A nanobody against a bacterial nucleotidyl transferase domain

An exposed β-strand edge poses two chemical problems at once. Its backbone amides and carbonyls need partners at the right spacing, and any strand that supplies them must also fit its side chains to the surface alongside. On this target, a bacterial polymerase nucleotidyl transferase domain-containing protein, that surface mixed aliphatic and aromatic residues with charged ones. None of the binders described here was made or assayed, and both the structures and the effects on binding are predictions.

The target sequence was: MTTISPKVEVSRDEIAAFCQRWQITEFALFGSILRDDFRPDSDVDVLVSFAPEAKWSLWDIIKMKEELKTKFSREVDFVEKECLRNPFRRYEILSTKQVIYAAQ

The starting nanobody (VHH) was: QVQLVQSGGGLVQAGGSLRLSCAASVRLSSLRVTGWYRQAPGKQRELVADILGPVIIIYADSGKGRFTISRDNAKNTVYLQMNRLKPEDTAVYYCHAQLANRPGEDAWGQGTQVTVSS

The predicted pose of the binder on its target:
């Protein structure tokens, strides 16, 4: 039985450019996309940290999600690290995330 | 400790193809990241392609359309198929892996020289 092949190709260079434009200092994936229980219709869970001076509106967050939807070819759940308040969820996400981009 | 043993590589004419192999000492399902980096003389090591989990490939644009990363779970082996090679692809290529339950603990293969002559 053939194993499931990777289904989503993402340019590192495009992610880096996206992060630079939106003042993102860390961009990570987490959740089912990194595990074998990921389904074809699952969303991609993205964790970001913004630079301290970044001031983005709700409309800006919507634009970011739409850009990422195109890059990942599926819906994206956009989570800001600073907004994680539940200590158990925060610990699980931070300990299982995979960083793709980090500013110097 | 994850051990990564590389094979494949060598000298090839421009326009040619090579396939690099990297055998892991553990099951590939226990690795969060598996992939390939390269380092040309006088340059920093750079990403070629990584497989994240079961479904995502993160790739550098320099090999887009020419390089294909894949893995064979039964053989615990990750491959990099390189087609239409150019002299600027000349570098030492390194296999890379990271354990799912040990973040920050990266493993690297021994490196293999790829030389593309004009």

Residues are numbered sequentially along each chain, not by an antibody scheme. In the starting model, CDR2 residues V55, I57 and Y59 formed backbone hydrogen bonds with the target segment from K7 to R12. Between them, binder I56 and I58 reached toward hydrophobic side chains, while R32 in CDR1 lay against target T96 and Q98. Each design was made from the best sequence so far, called the parent sequence, and compared with it.

The first design combined I51Y and Y59E in CDR2, and predicted binding was greatly reduced. In the parent, I51 only grazed target P6, whereas Y59 lay across target E9, V10 and S11 and paired with the backbone of V10 and R12. The variant could not be placed reliably on the target. A glutamate beside target E9 may have been repelled, or the bulky tyrosine at 51 may have disturbed CDR2.

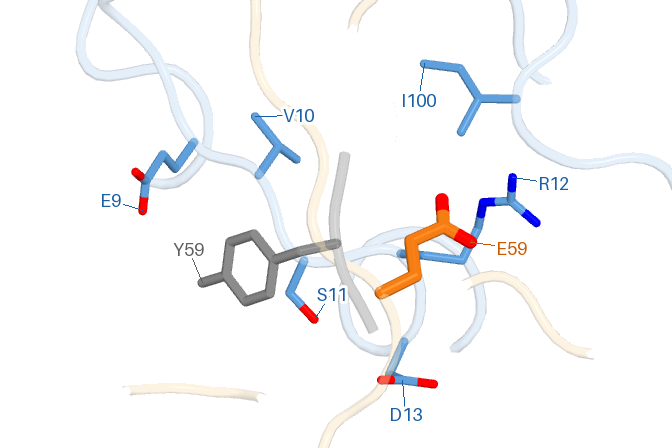
Y59E laid onto the parent's pose near target E9, V10, S11 and R12, with the old side chain in gray, the new one in orange and target residues in blue. In every panel, a dashed line is a polar contact in that particular model; the description keeps to bonds found in a majority of the models.

With P54N in CDR2 and Q98L in CDR3, predicted affinity decreased sharply. P54 had rested on target L34 and R35, but asparagine only brushed target P6. Binder position 98 stayed in marginal contact with the target's own Q98. Elsewhere, binder R32 lost its contacts with target K97 and Q98, and binder L52 left target I100. Losing the rigid proline may have loosened the loop, although its effect could not be separated from that of Q98L.

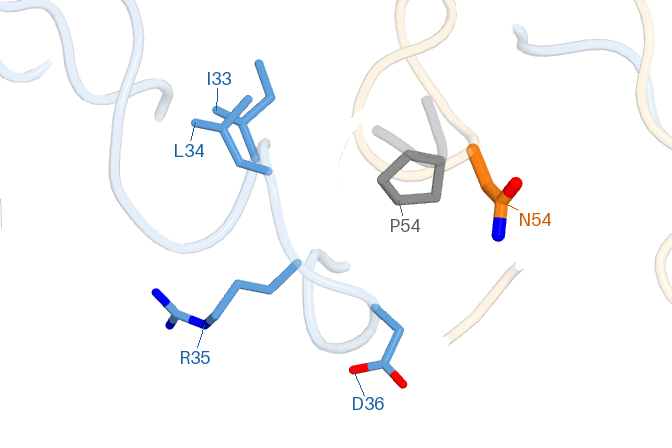
P54N beside target I33, L34, R35 and D36.

The single substitution I56L improved predicted binding. Isoleucine had contacted target V8, L29, I33 and F72, and leucine kept only V8 and I33. Binder L52 also shifted from target I100 to L34, and binder V55 lost target I33. These contacts did not explain the gain, though moving the branch point away from the backbone may have eased the fit. This design became the parent sequence.

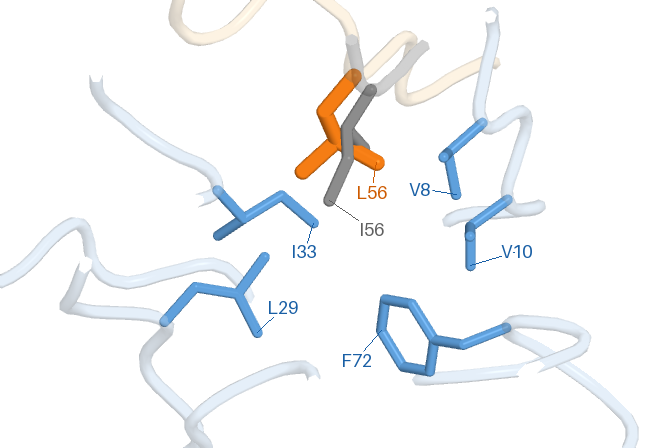
I56L among target V8, V10, L29, I33 and F72.

Next came L99D in CDR3, which left predicted binding essentially unchanged. Neither leucine nor aspartate made a lasting contact with the target, so the new charge probably remained in solvent. The substitution was not kept.

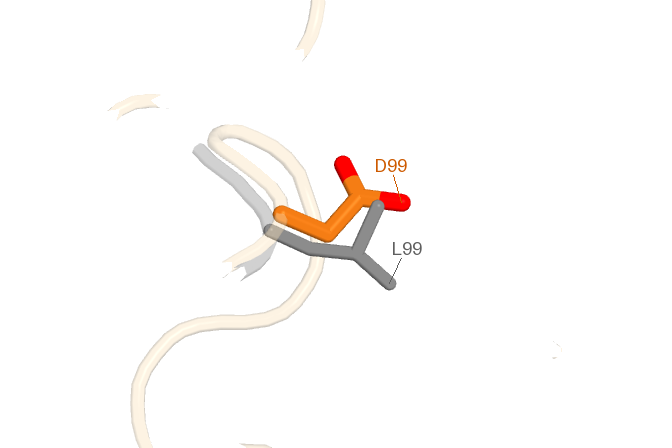
L99D, with no target residue near enough to be drawn.

Predicted affinity decreased when R32S and I58S were made together. R32 had hydrogen-bonded to the backbone of target T96 and K97, and serine bonded to target Q98 instead. I58 had lain against target V10, R12 and I100, whereas serine kept only R12, adding a hydrogen bond to it. Binder D50 also gained a salt bridge to target R12. The new polar contacts apparently did not make up for what the two longer side chains had provided.

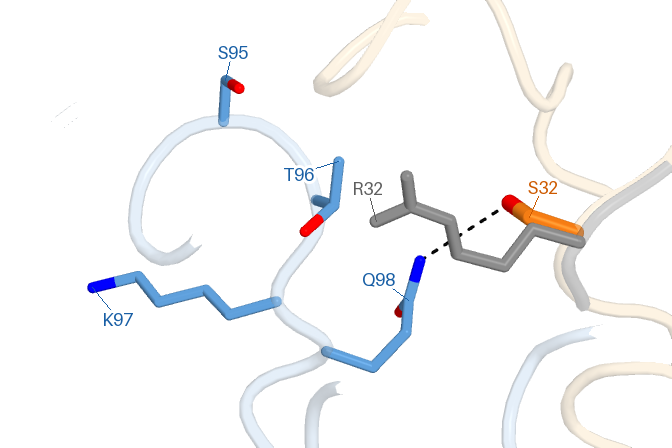
R32S beside target S95, T96, K97 and Q98.

L56G caused a large drop in predicted affinity. The parent's leucine sat against target V8 and I33, and with glycine no dependable binding mode emerged. Removing the side chain would both uncover that hydrophobic patch and make the pairing strand more flexible.

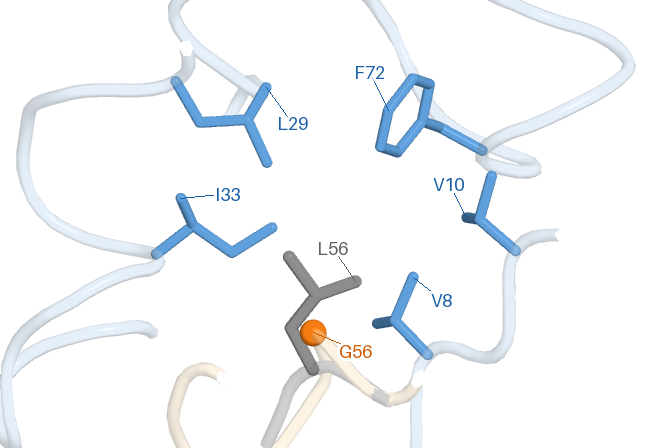
L56G laid onto the parent's pose among target V8, V10, L29, I33 and F72.

In the design carrying I57Y and Y59R, predicted binding was strongly reduced. The two original residues had paired with the backbone of target V8, V10 and R12, and both touched target E9. Arginine might seem a natural partner for that glutamate, but the modelled complex was too uncertain to show such a bridge or to reveal which substitution did the damage.

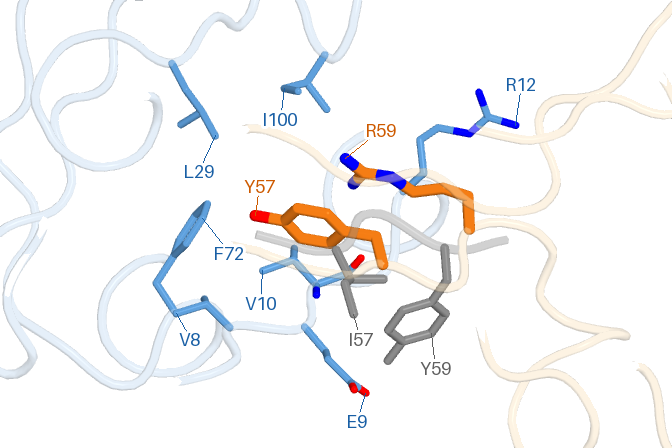
I57Y and Y59R laid onto the parent's pose along target V8, E9, V10 and R12.

After L56N, predicted affinity decreased steeply. Leucine's contacts with target V8 and I33 gave way to a complex with no well-defined arrangement. Asparagine is fairly close to leucine in shape, which suggested that polarity mattered here: an amide gives up water on burial and finds no hydrogen-bond partners among hydrocarbon side chains.

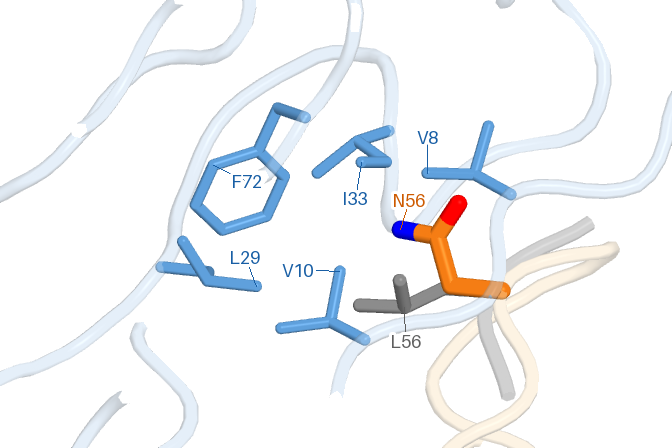
L56N superimposed on the parent's pose near target V8, V10, L29, I33 and F72.

Pairing I57Q with Q98Y reduced predicted binding by a wide margin. Q57 kept the backbone bonds to target V8 and V10 and the contact with E9, and it added P6. Binder Y98, like the glutamine before it, only skimmed target Q98. Nearby packing shifted, with binder L52 leaving target L34, but the contacts offered no clear reason for so large a loss.

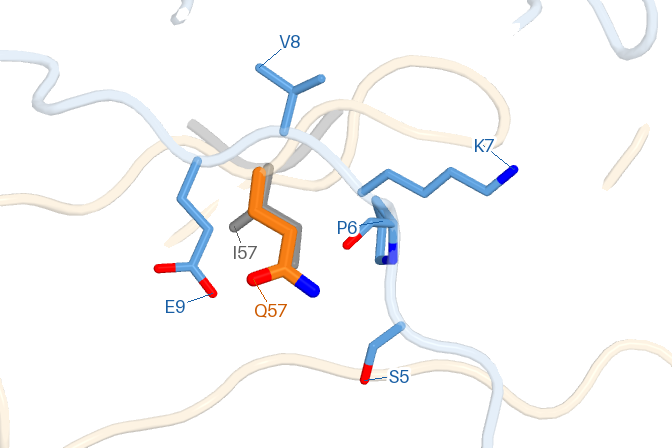
I57Q alongside target P6, K7, V8 and E9.

With Q98K alone, predicted binding was about the same. Lysine made the same glancing contact with target Q98 as glutamine had, so its charge seemed to find no use at this margin of the site. The parent sequence was retained.

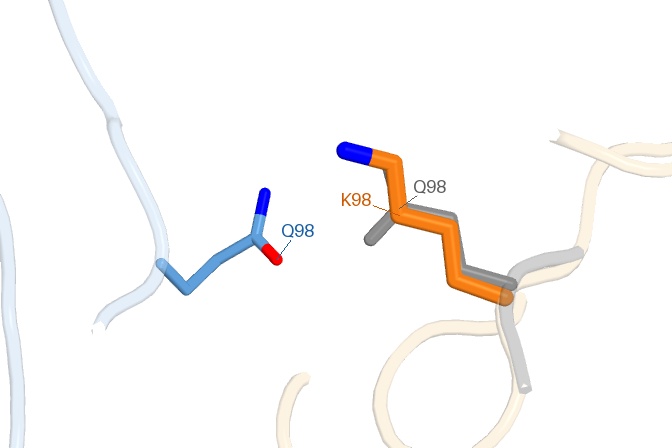
Binder substitution Q98K opposite target Q98.

Y59A made no appreciable difference to predicted affinity. Alanine lost the tyrosine's packing against target E9, V10 and S11 but preserved the backbone hydrogen bonds to V10 and R12. The main chain therefore seemed to matter more than the ring. By inference, the earlier losses with Y59E and Y59R arose from the charged replacements or their companion substitutions, rather than from the missing ring. Tyrosine stayed in the parent sequence.

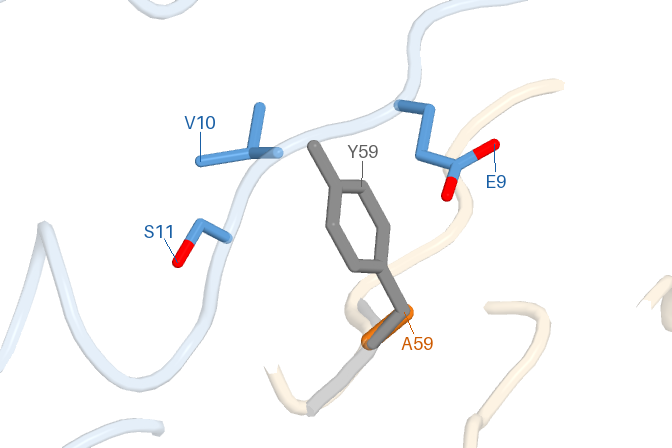
Y59A next to target E9, V10 and S11.

R32H and G53L together greatly reduced predicted binding. R32 had reached the backbone of target T96 and K97 and leaned on target Q98, while G53 lay just within reach of target I33 and L34. No trustworthy complex was obtained for the variant. Histidine may have been too short to replace arginine, or leucine may have crowded a turn suited to glycine.

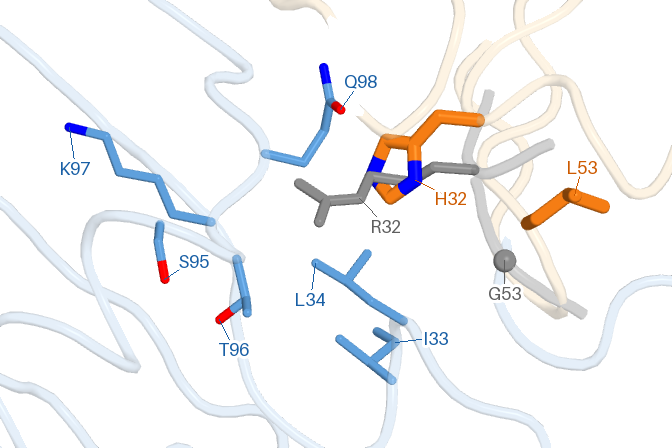
R32H and G53L with target I33, L34, T96, K97 and Q98.

The next design combined L52I and I58L, and predicted affinity increased. L52 had rested on target L34 and Q98, whereas isoleucine touched them and I100 only lightly. L58 retained the contacts of I58 with target V10, R12 and I100. Around them, binder L56 gained target V10, binder R32 gained target L34 but lost its bond to K97, and binder D61 came close to the like charge of target E14. Since both substitutions exchanged isomers, a better fit of shape was the likely cause, though neither could be credited alone. Both joined I56L in the parent sequence.

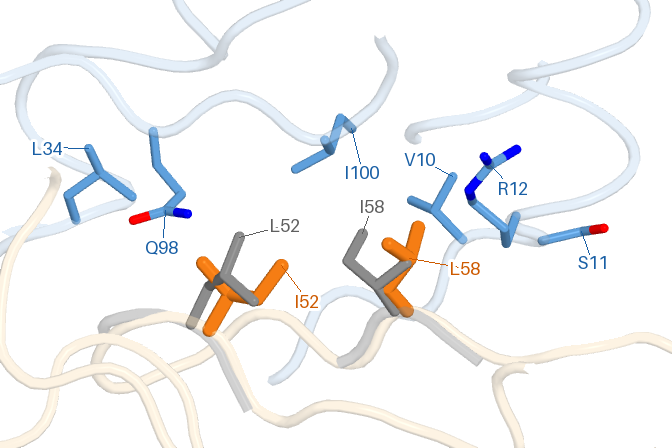
L52I and I58L against target V10, R12, L34, Q98 and I100.

On this background, L56Y severely reduced predicted binding. Leucine had nestled against target V8, V10 and I33, and the tyrosine variant had no convincing placement. Its long, rigid ring and hydroxyl were probably more than the space could accept. Taken with glycine and asparagine, this pointed to a need for a medium-sized aliphatic side chain.

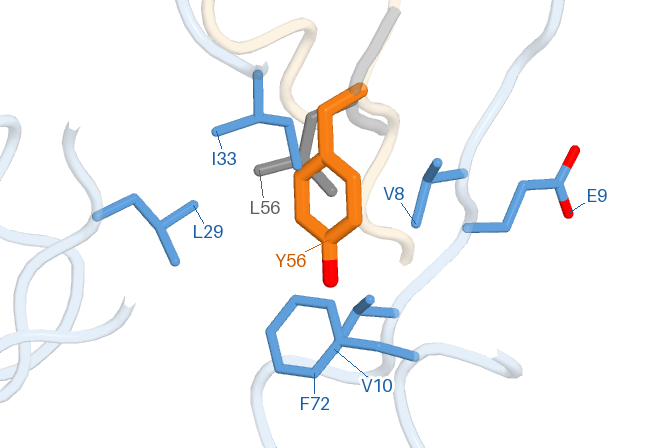
L56Y laid onto the parent's pose among target V8, V10, L29, I33 and F72.

For I52P with P54A, predicted affinity was much lower. P52 kept isoleucine's faint contacts with target L34, Q98 and I100, while A54 met target D36 in place of L34 and R35. Binder R32 also lost target L34, and a salt bridge from binder D50 to target R12 did not rescue the design. Moving a proline within the loop plausibly changed its preferred conformation.

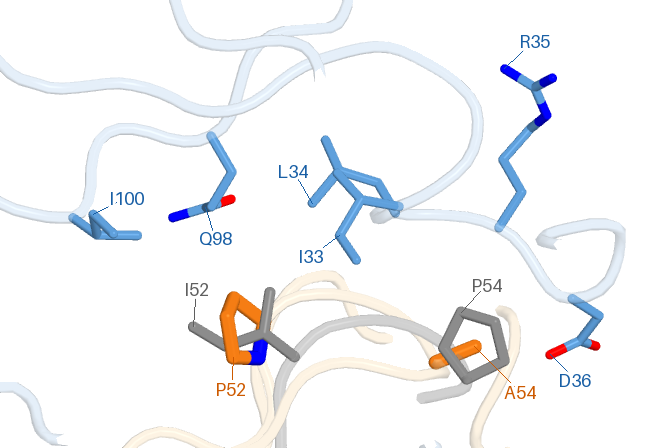
I52P and P54A near target L34, R35, D36, Q98 and I100.

I52M reduced predicted binding. Methionine packed against target Q98 and I100, which isoleucine had only grazed, and binder P54 and V55 picked up target D36 and I33, respectively. Binder R32, however, lost target L34. That loss, or the cost of ordering a flexible side chain, may have outweighed the added packing.

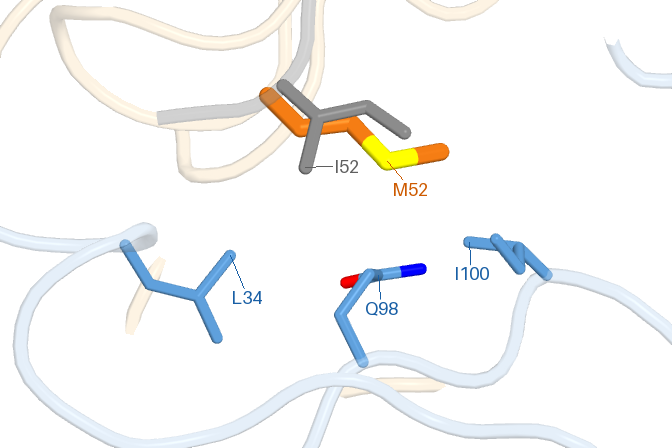
I52M facing target L34, Q98 and I100.

When S30G in CDR1 was combined with N101D in CDR3, predicted binding was effectively unchanged. Position 30 had no persistent target contact in either form. N101 had touched target T96 and hydrogen-bonded to the backbone of K97, and aspartate did neither. Binder D61 also moved away from target E14, so the lost contacts were perhaps minor or offset by less repulsion. Neither substitution was carried forward.

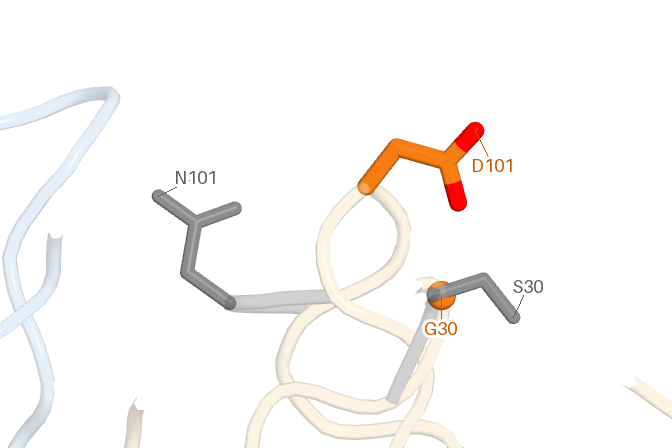
S30G and N101D, with the parent laid onto the new pose and no target residue close enough to be drawn.

A100R with N101G left predicted affinity about where it was. A100 had made no stable contact, and arginine merely brushed target L34. Glycine gave up the contacts of N101 with target T96 and K97, binder R32 lost target Q98, and binder D61 again drew away from target E14. This part of CDR3 appeared to contribute little on balance, and the parent sequence stood.

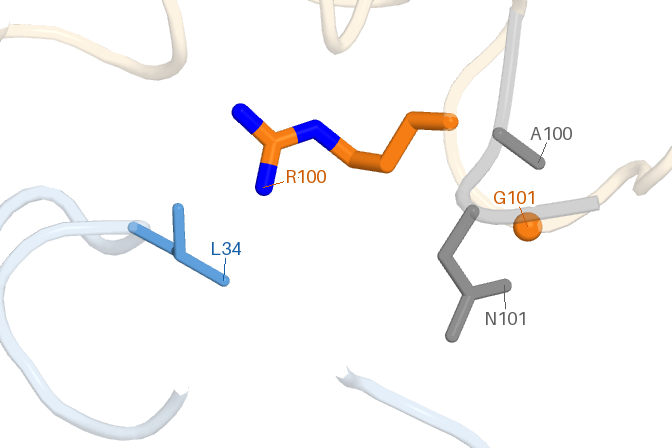
A100R and N101G near target L34, with the parent laid onto the new pose.

The best design overall carried L52I, I56L and I58L. Its interface was modelled with confidence, and its predicted binding was greatly improved over the start. Its sequence was: QVQLVQSGGGLVQAGGSLRLSCAASVRLSSLRVTGWYRQAPGKQRELVADIIGPVLILYADSGKGRFTISRDNAKNTVYLQMNRLKPEDTAVYYCHAQLANRPGEDAWGQGTQVTVSS

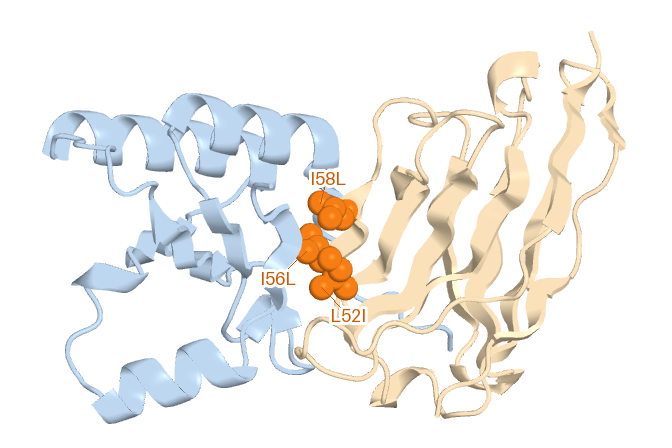
The final complex, with the target in pale blue, the binder in pale orange and the side chains changed by L52I, I56L and I58L as orange spheres.

For this target, the predictions favored a CDR2 strand whose residues 55, 57 and 59 paired with the backbone of target V8, V10 and R12, with aliphatic side chains in between. Leucine did best at binder position 56, against target V8, V10 and I33, and leucine at 58, against target V10, R12 and I100, was favored together with isoleucine at 52. The best design also retained R32, G53, P54 and I57, although these were only ever changed in pairs of substitutions. The ring of Y59 seemed dispensable, and several changes at binder positions 98 to 101 were neutral. The predictions argued against a tiny, polar or bulky aromatic residue at 56, methionine at 52 and, less certainly, a charge at 59 or a remodelled CDR2 turn. What they rewarded was a small adjustment of hydrophobic shape around an intact backbone pairing.